# Interface edits in a nanobody against a bacterial DUF4242 protein

The target is a bacterial DUF4242 domain-containing protein.

Target sequence: MSYFVVQRDLPGITPDQLTGAGLRAKTCAAEMSQEGQPLRWLRSYFLPEKEQTHCYFEGPNIEAVKELNQRAQIPFSSIFEVQELTPEVV

Starting nanobody (VHH), numbered sequentially along the chain: QLQLVESGGGLVQAGGSLRLSCTASGSIDFTGWFRQGPGKEREFVAYIRWRYGSTYYADSVKGRFTISRDNAKNTLYLQMNSLKSEDTAVYYCAADELRGITGRKVWGKGTRVTVSS

Predicted starting complex, target first:
């Protein structure tokens, strides 16, 4: 299992649209996990000044994260693997 | 323009059952139910992917509520069993209308459910 960031350019997006996309993501993550592709939405940060989100997932591979976003019909500009750094490990 | 009309709300005793209906005027995919109890924020109840039948439930209703669909009637259902007083709320049908970048949520006007002890 690895960590991934999904970056999205969402010009003009509203709080209701963000909440709706989140619910679709939860629904599809549960669906894919039941199919044997365990995915967890960990957290997201909305960057109001840039109108972007940075969404973090735990999953088996990048293709699973891409599939989640396609099923949930949430646009993204990039997906790539990341490593978690916390104050406790530095 | 997509419209959603709920029905089936009413007064029911704790432990009882009630089925809510939501008829849609057009094509829907991601759709489900929310509720707003007295003095509370609107909260998620259950969602379904219409084409695939995949469902997702809030923890507070798992095992008691079942969301389902009837393609012929273009109607969404929420079967509510083992009702509790905390289930008292106005229940809203909602659907994602996907246009533009991420779409928007379309809401019905709600149907009131009161669970008496």
């Amino acid at each position: 299992m690895s960590y991934f960031v999904v970056q999205r350019d969402l010009p003009g997006i509203t709080p209701d649209q963000l909440t709706g996309a989140g619910l679709r993501a939860k629904t599809c993550a549960a669906e894919m996990s039941q199919e044997g592709q365990p995915l967890r939405w960990l957290r997201s940060y909305f960057l109001p000044e840039k109108e972007q989100t940075h969404c973090y997932f735990e999953g088996p591979n990048i293709e699973a994260v891409k599939e989640l976003n396609q099923r949930a019909q949430i646009p993204f500009s990039s997906i790539f693997e990341v490593q978690e750094l916390t104050p406790e490990v530095v | 323009q997509l419209q959603l009309v709920e029905s089936g709300g009413g007064l029911v005793q704790a432990g009882g059952s009630l089925r809510l209906s939501c008829t849609a005027s057009g094509s829907i995919d991601f759709t489900g139910w929310f509720r707003q109890g007295p003095g509370k924020e609107r909260e998620f109840v259950a969602y379904i992917r219409w084409r695939y039948g995949s469902t997702y439930y809030a923890d507070s209703v798992k095992g008691r509520f079942t969301i389902s669909r009837d393609n012929a009637k273009n109607t969404l259902y929420l079967q509510m069993n083992s009702l509790k007083s905390e289930d008292t709320a106005v229940y809203y049908c909602a659907a994602d209308e996907l246009r533009g970048i991420t779409g928007r949520k379309v809401w019905g006007k709600g149907t009131r459910v009161t669970v008496s002890s």

All structures and outcomes here are computed rather than measured, with each effect judged by comparing predicted interfaces.

1. The first round combines Y56M and R104S, and predicted binding is essentially unchanged. Binder Y56 lies against target L23, K26 and T27, whereas methionine reaches only K26. Serine gives up the marginal contact of binder R104 with target Q17. Elsewhere, binder T102 gains contact with target Q17, and binder R49 loses its packing against target E31. These shifts may be minor or may cancel, and neither edit is kept.

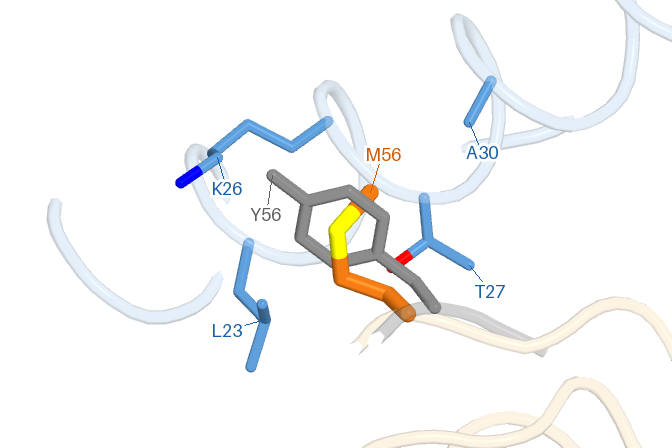
Y56M with target L23, K26, T27 and A30, showing the old side chain in gray, the new in orange and the target in blue. Only one of the repeated predictions is pictured each time, with dashes for its possible hydrogen bonds; a bond that most other predictions lack is treated as absent in the text.

2. Y52G is predicted to impair binding severely and is set aside. Binder Y52 only grazes target E31, yet the glycine variant cannot be placed on the target with confidence. So faint a contact does not explain the loss, although glycine may make the binder loop too flexible.

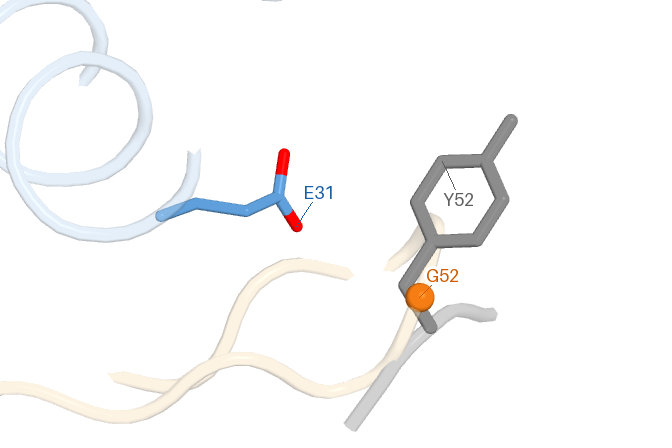
Y52G overlaid on the earlier design's pose, with target E31.

3. T102I and K105L together are favored by the calculation, and both are carried forward. Binder T102 rests only on target P75. Isoleucine fits among target L10, I13, Q17, A21, I74 and P75, and its backbone forms a hydrogen bond with target R24. Binder K105 merely brushes target G20 and L23, while leucine settles against D16, T19 and G20 on the same helix. Binder F34 and D96 gain contacts with target T19 and G20, respectively, and binder W107 hydrogen-bonds to target D16, though binder Y56 leaves target L23. Better burial of nonpolar surface probably explains the gain, but neither edit can be credited alone.

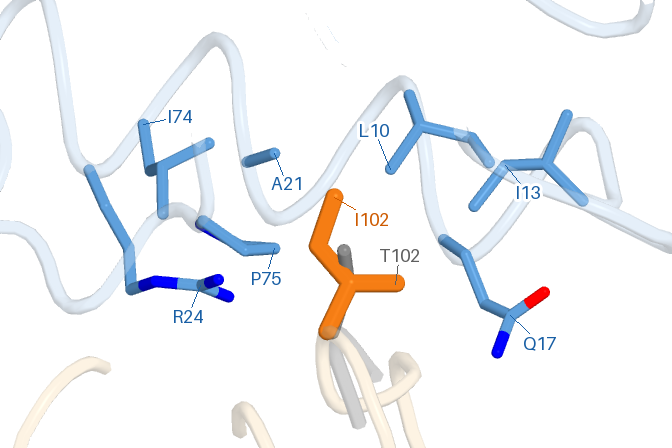
T102I with target L10, I13, Q17, A21, R24, I74 and P75.

4. With D29S, predicted binding is improved, and the edit joins the best design so far. Neither aspartate nor serine makes a lasting contact with the target, so the contacts offer no explanation. An indirect effect on loop shape or local charge is possible.

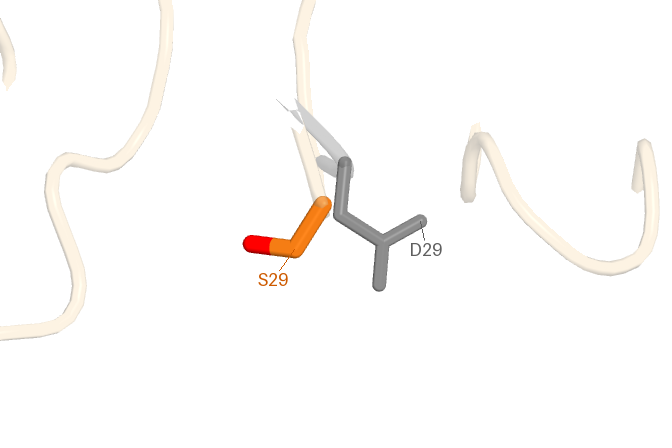
D29S, with no target residue near enough to be drawn.

5. Pairing F30Y with I102L is about neutral by the score, and the pair is not retained. Like binder F30, tyrosine lies against target R24 and C28, and it adds a hydrogen bond to the backbone of target R71. Leucine gains target L18 but loses I74 and P75. Binder I101 picks up target L10, while binder L105 and W107 lose their contacts with target D16. The gains and losses appear to balance.

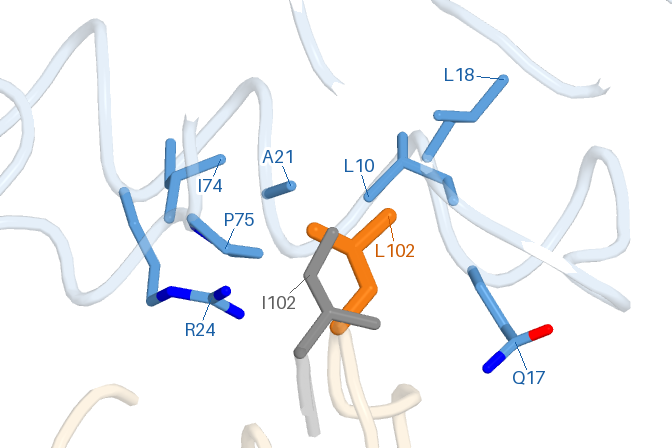
I102L with target L10, Q17, L18, A21, R24, I74 and P75.

6. I102L alone leaves predicted binding about the same, so isoleucine stays. Here leucine preserves all the contacts of isoleucine and adds target L18, although binder L105 slips away from target D16. This largely hydrophobic patch seems to accept either branched side chain.

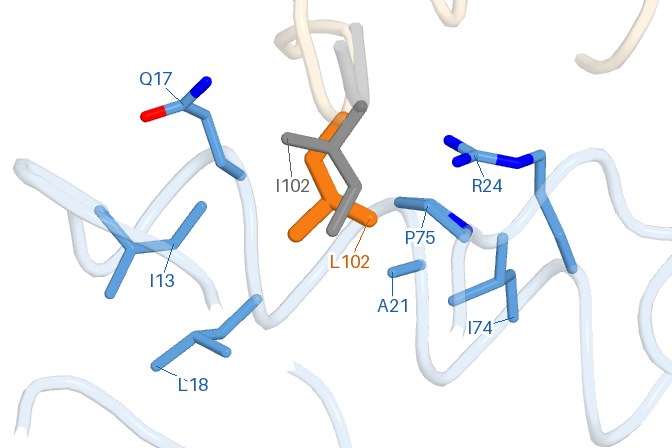
I102L with target I13, Q17, L18, A21, R24, I74 and P75.

7. Y52T is predicted to improve binding and is adopted. Where tyrosine hardly reaches target E31, threonine sits against it and forms a hydrogen bond. Its short side chain probably puts a hydroxyl at a suitable distance from the carboxylate, while restraining the backbone more than glycine does.

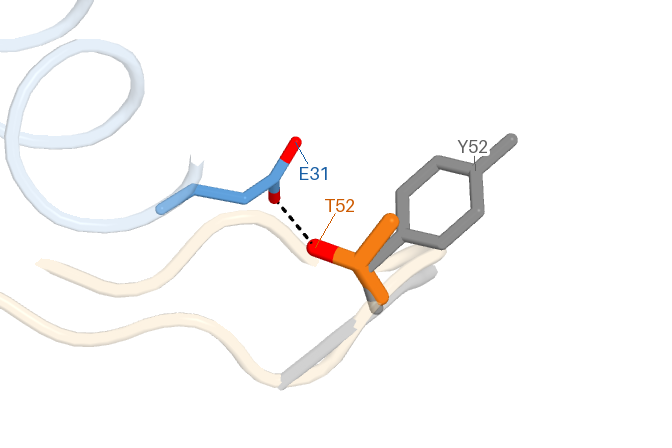
Y52T with target E31.

8. S54Y is strongly disfavored by the calculation and is dropped. Binder S54 touches target E31 and hydrogen-bonds to it. Tyrosine keeps the contact but loses that bond, instead lying against target A30 and Q34 and hydrogen-bonding to Q34 and the A30 backbone. Binder Y56 also gains target A30, but binder F34 loses target T19, and binder W107 loses its bond to target D16. The bulky ring may shift the whole binder, so that new local contacts come at the expense of distant ones.

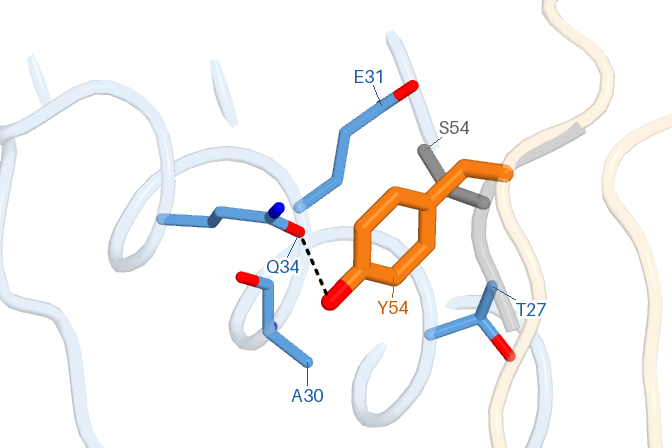
S54Y with target T27, A30, E31 and Q34.

9. With F30Y alone, predicted binding is effectively unchanged, and phenylalanine remains. The ring still meets target R24 and C28, but exchanges contact with target A72 for a hydrogen bond to the backbone of target R71. Binder I102 loses target P75, and the bond from binder W107 to target D16 disappears, perhaps offsetting any benefit from the hydroxyl.

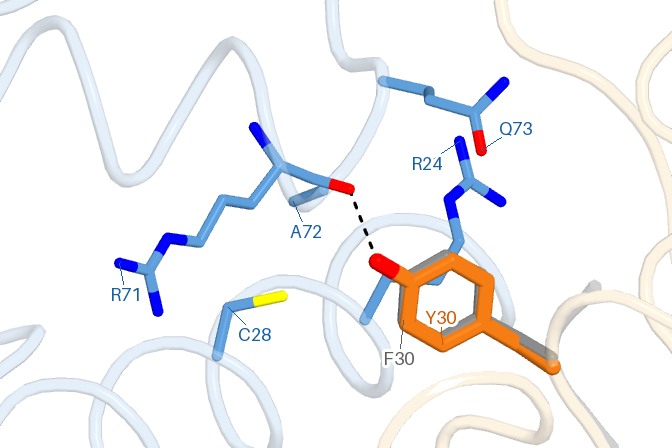
F30Y with target R24, C28, R71, A72 and Q73.

10. R104Y is neither favored nor disfavored by the calculation and is not kept. Arginine only skims target Q17, and tyrosine finds no stable partner. Together with the first round, this suggests that the side chain at binder position 104 contributes little.

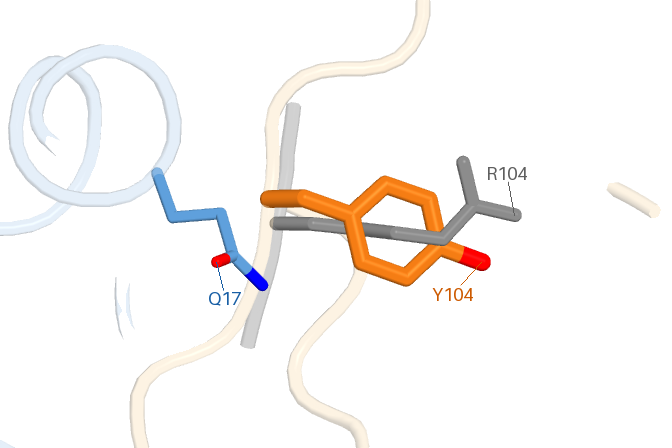
R104Y with target Q17.

11. The variant with R49H and D96Y is far inferior by the score and is discarded. In the best design so far, binder R49 forms a salt bridge with target E31, despite lying against the like-charged target R71. Binder D96 contacts target G20 and forms a salt bridge with target R24. The variant has no reliable predicted placement. Removing both charge pairs is a plausible cause, but the effects of the two edits cannot be separated.

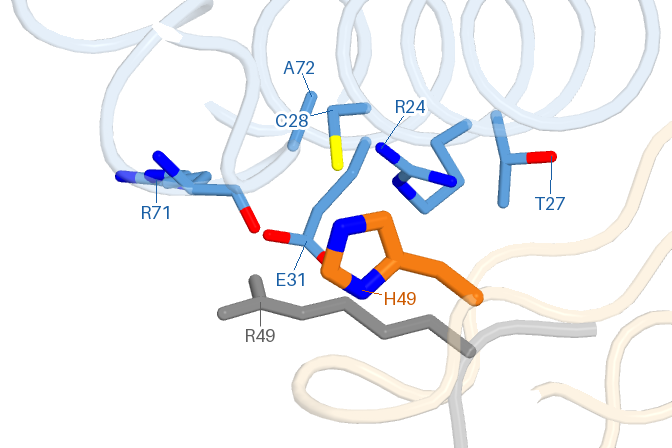
R49H overlaid on the earlier design's pose, with target R24, T27, C28, E31, R71 and A72.

12. F30D sharply reduces predicted binding and is rejected. The ring of binder F30 covers target R24, C28 and A72, whereas no dependable complex emerges with aspartate. A short, charged side chain probably cannot replace this packing and is costly to shield from water, even beside an arginine.

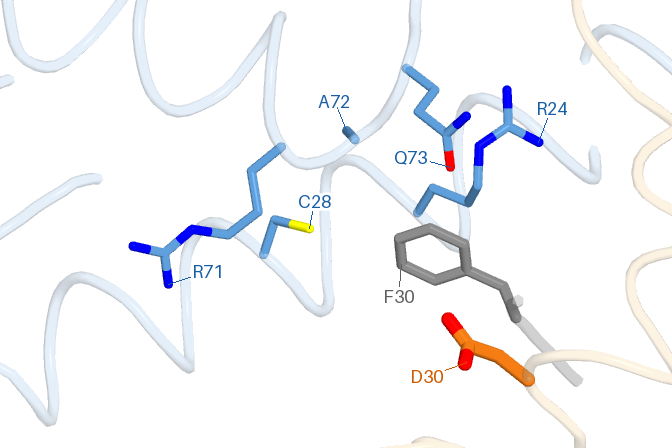
F30D with target R24, C28, R71, A72 and Q73.

13. S54Q is level with the best design so far by the score, so serine stays. Glutamine loses the hydrogen bond to target E31 but lies against both T27 and E31 of the target. That bond therefore seems replaceable, which points to bulk or rigidity as the likelier difficulty with tyrosine in round 8.

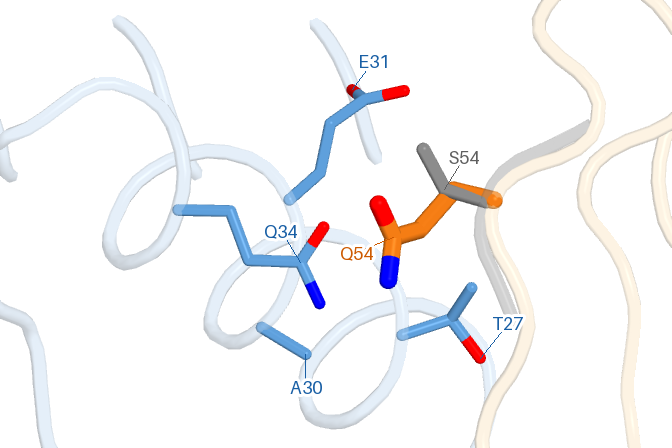
S54Q with target T27, A30, E31 and Q34.

14. I102L, now in a binder carrying T52, again makes no appreciable difference to predicted binding and is not adopted. Leucine retains the packing of isoleucine and the backbone hydrogen bond to target R24, and it also touches target L18. The extra contact apparently adds little to a patch that is already well filled.

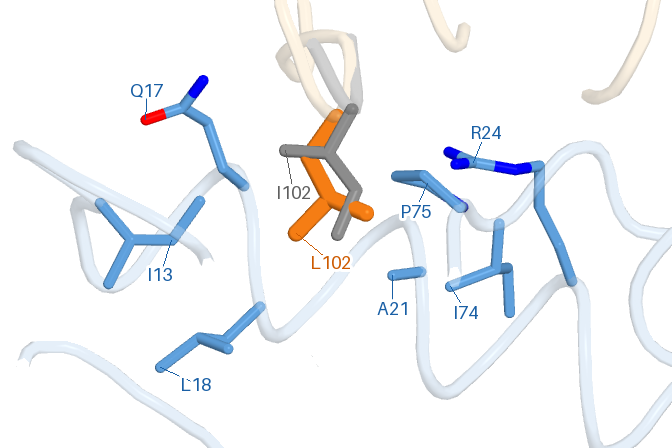
I102L among target I13, Q17, L18, A21, R24, I74 and P75.

15. F30E is predicted to impair binding greatly and is not kept. The edit removes the ring that rests on target R24, C28 and A72, and the position of the binder becomes uncertain. Since the longer glutamate fares much like aspartate, charge and lost aromatic surface are more likely causes than insufficient reach.

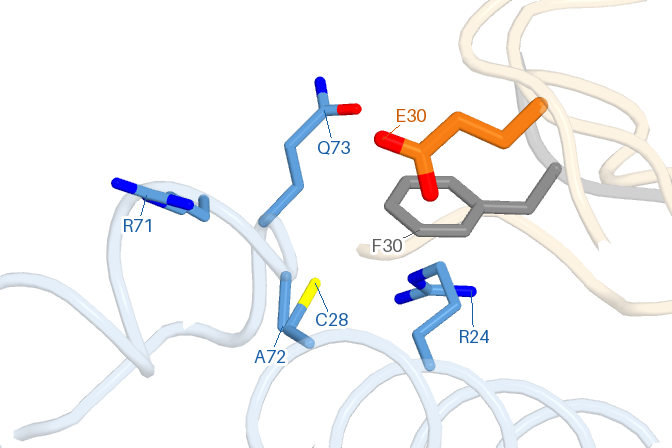
F30E with target R24, C28, R71, A72 and Q73.

16. The calculation strongly disfavors G103D, and glycine is retained. The backbone of binder G103 hydrogen-bonds to target Q17, which aspartate scarcely touches. The neighbors also rearrange: binder I102 takes up a backbone bond to target Q17 but loses target A21, binder I101 moves from target P11 to P75, and binder D96 loses target G20. Glycine may permit a close approach or a backbone shape that aspartate cannot match.

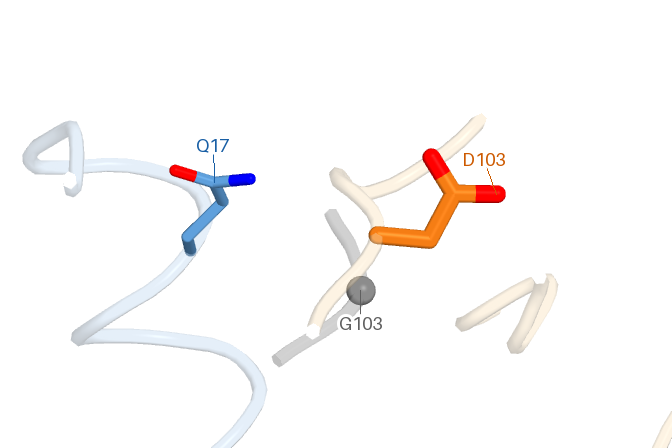
G103D with target Q17.

17. With Y47W and D96E, predicted binding is reduced, and neither edit is carried forward. Tryptophan keeps the contact with target L23, and glutamate keeps both the contact with target G20 and the salt bridge to target R24. The differences lie elsewhere, as binder I102 loses target L10 and I74, and binder I101 shifts from target P11 to P75. One or both larger side chains may displace this binder loop.

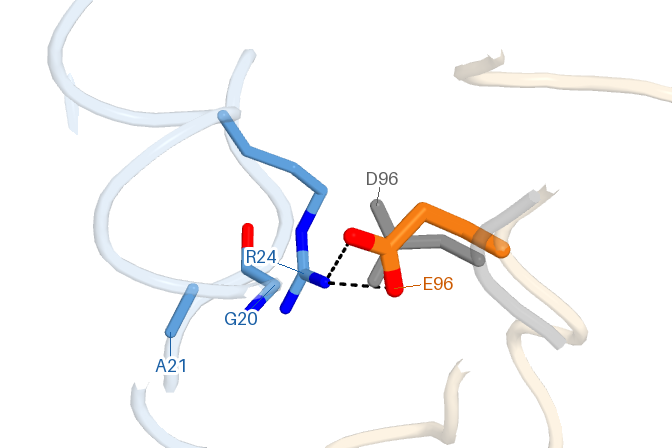
D96E with target G20, A21 and R24.

The best design overall comes from round 7 and carries D29S, Y52T, T102I and K105L. Its interface is modelled with confidence, and its predicted binding is greatly improved over the start.

Final sequence: QLQLVESGGGLVQAGGSLRLSCTASGSISFTGWFRQGPGKEREFVAYIRWRTGSTYYADSVKGRFTISRDNAKNTLYLQMNSLKSEDTAVYYCAADELRGIIGRLVWGKGTRVTVSS

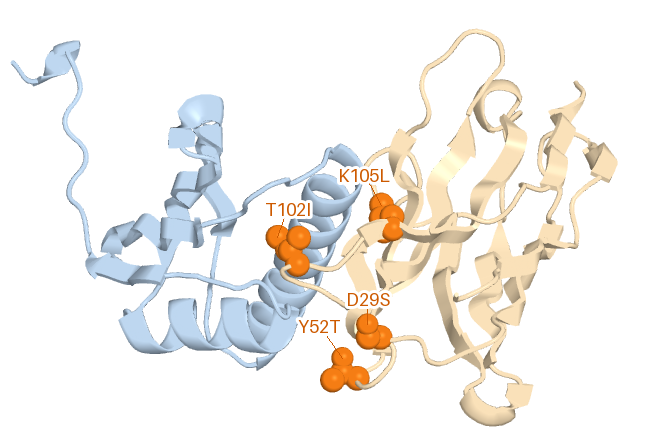
The whole final complex, with the target in pale blue, the binder in pale orange and the side chains that differ from the start as orange spheres.

Against this target, the predictions favor a binder that combines hydrophobic coverage with well-placed polar groups. Binder position 102 suits isoleucine or leucine, filling the patch around target L10, I13, A21, I74 and P75. Leucine at binder position 105, favored jointly with I102, covers target D16, T19 and G20. Binder position 30 calls for an aromatic ring, phenylalanine or tyrosine, against target R24 and C28. Binder F34, F44 and Y47 surround target L23, although their individual contributions are untested.

Among the polar groups, the favored arrangement pairs binder D96 with target R24 and binder R49 with target E31. That glutamate is also met by threonine at binder position 52 and serine or glutamine at 54. Glycine at binder position 103 preserves a backbone bond to target Q17, and serine is preferred to aspartate at binder position 29 despite making no steady contact.

The predictions argue against acidic residues at binder positions 30 and 103, glycine at 52 and tyrosine at 54. They also disfavor R49H with D96Y, which replaces both salt-bridging residues, and Y47W with D96E, which enlarges side chains that already reach the target.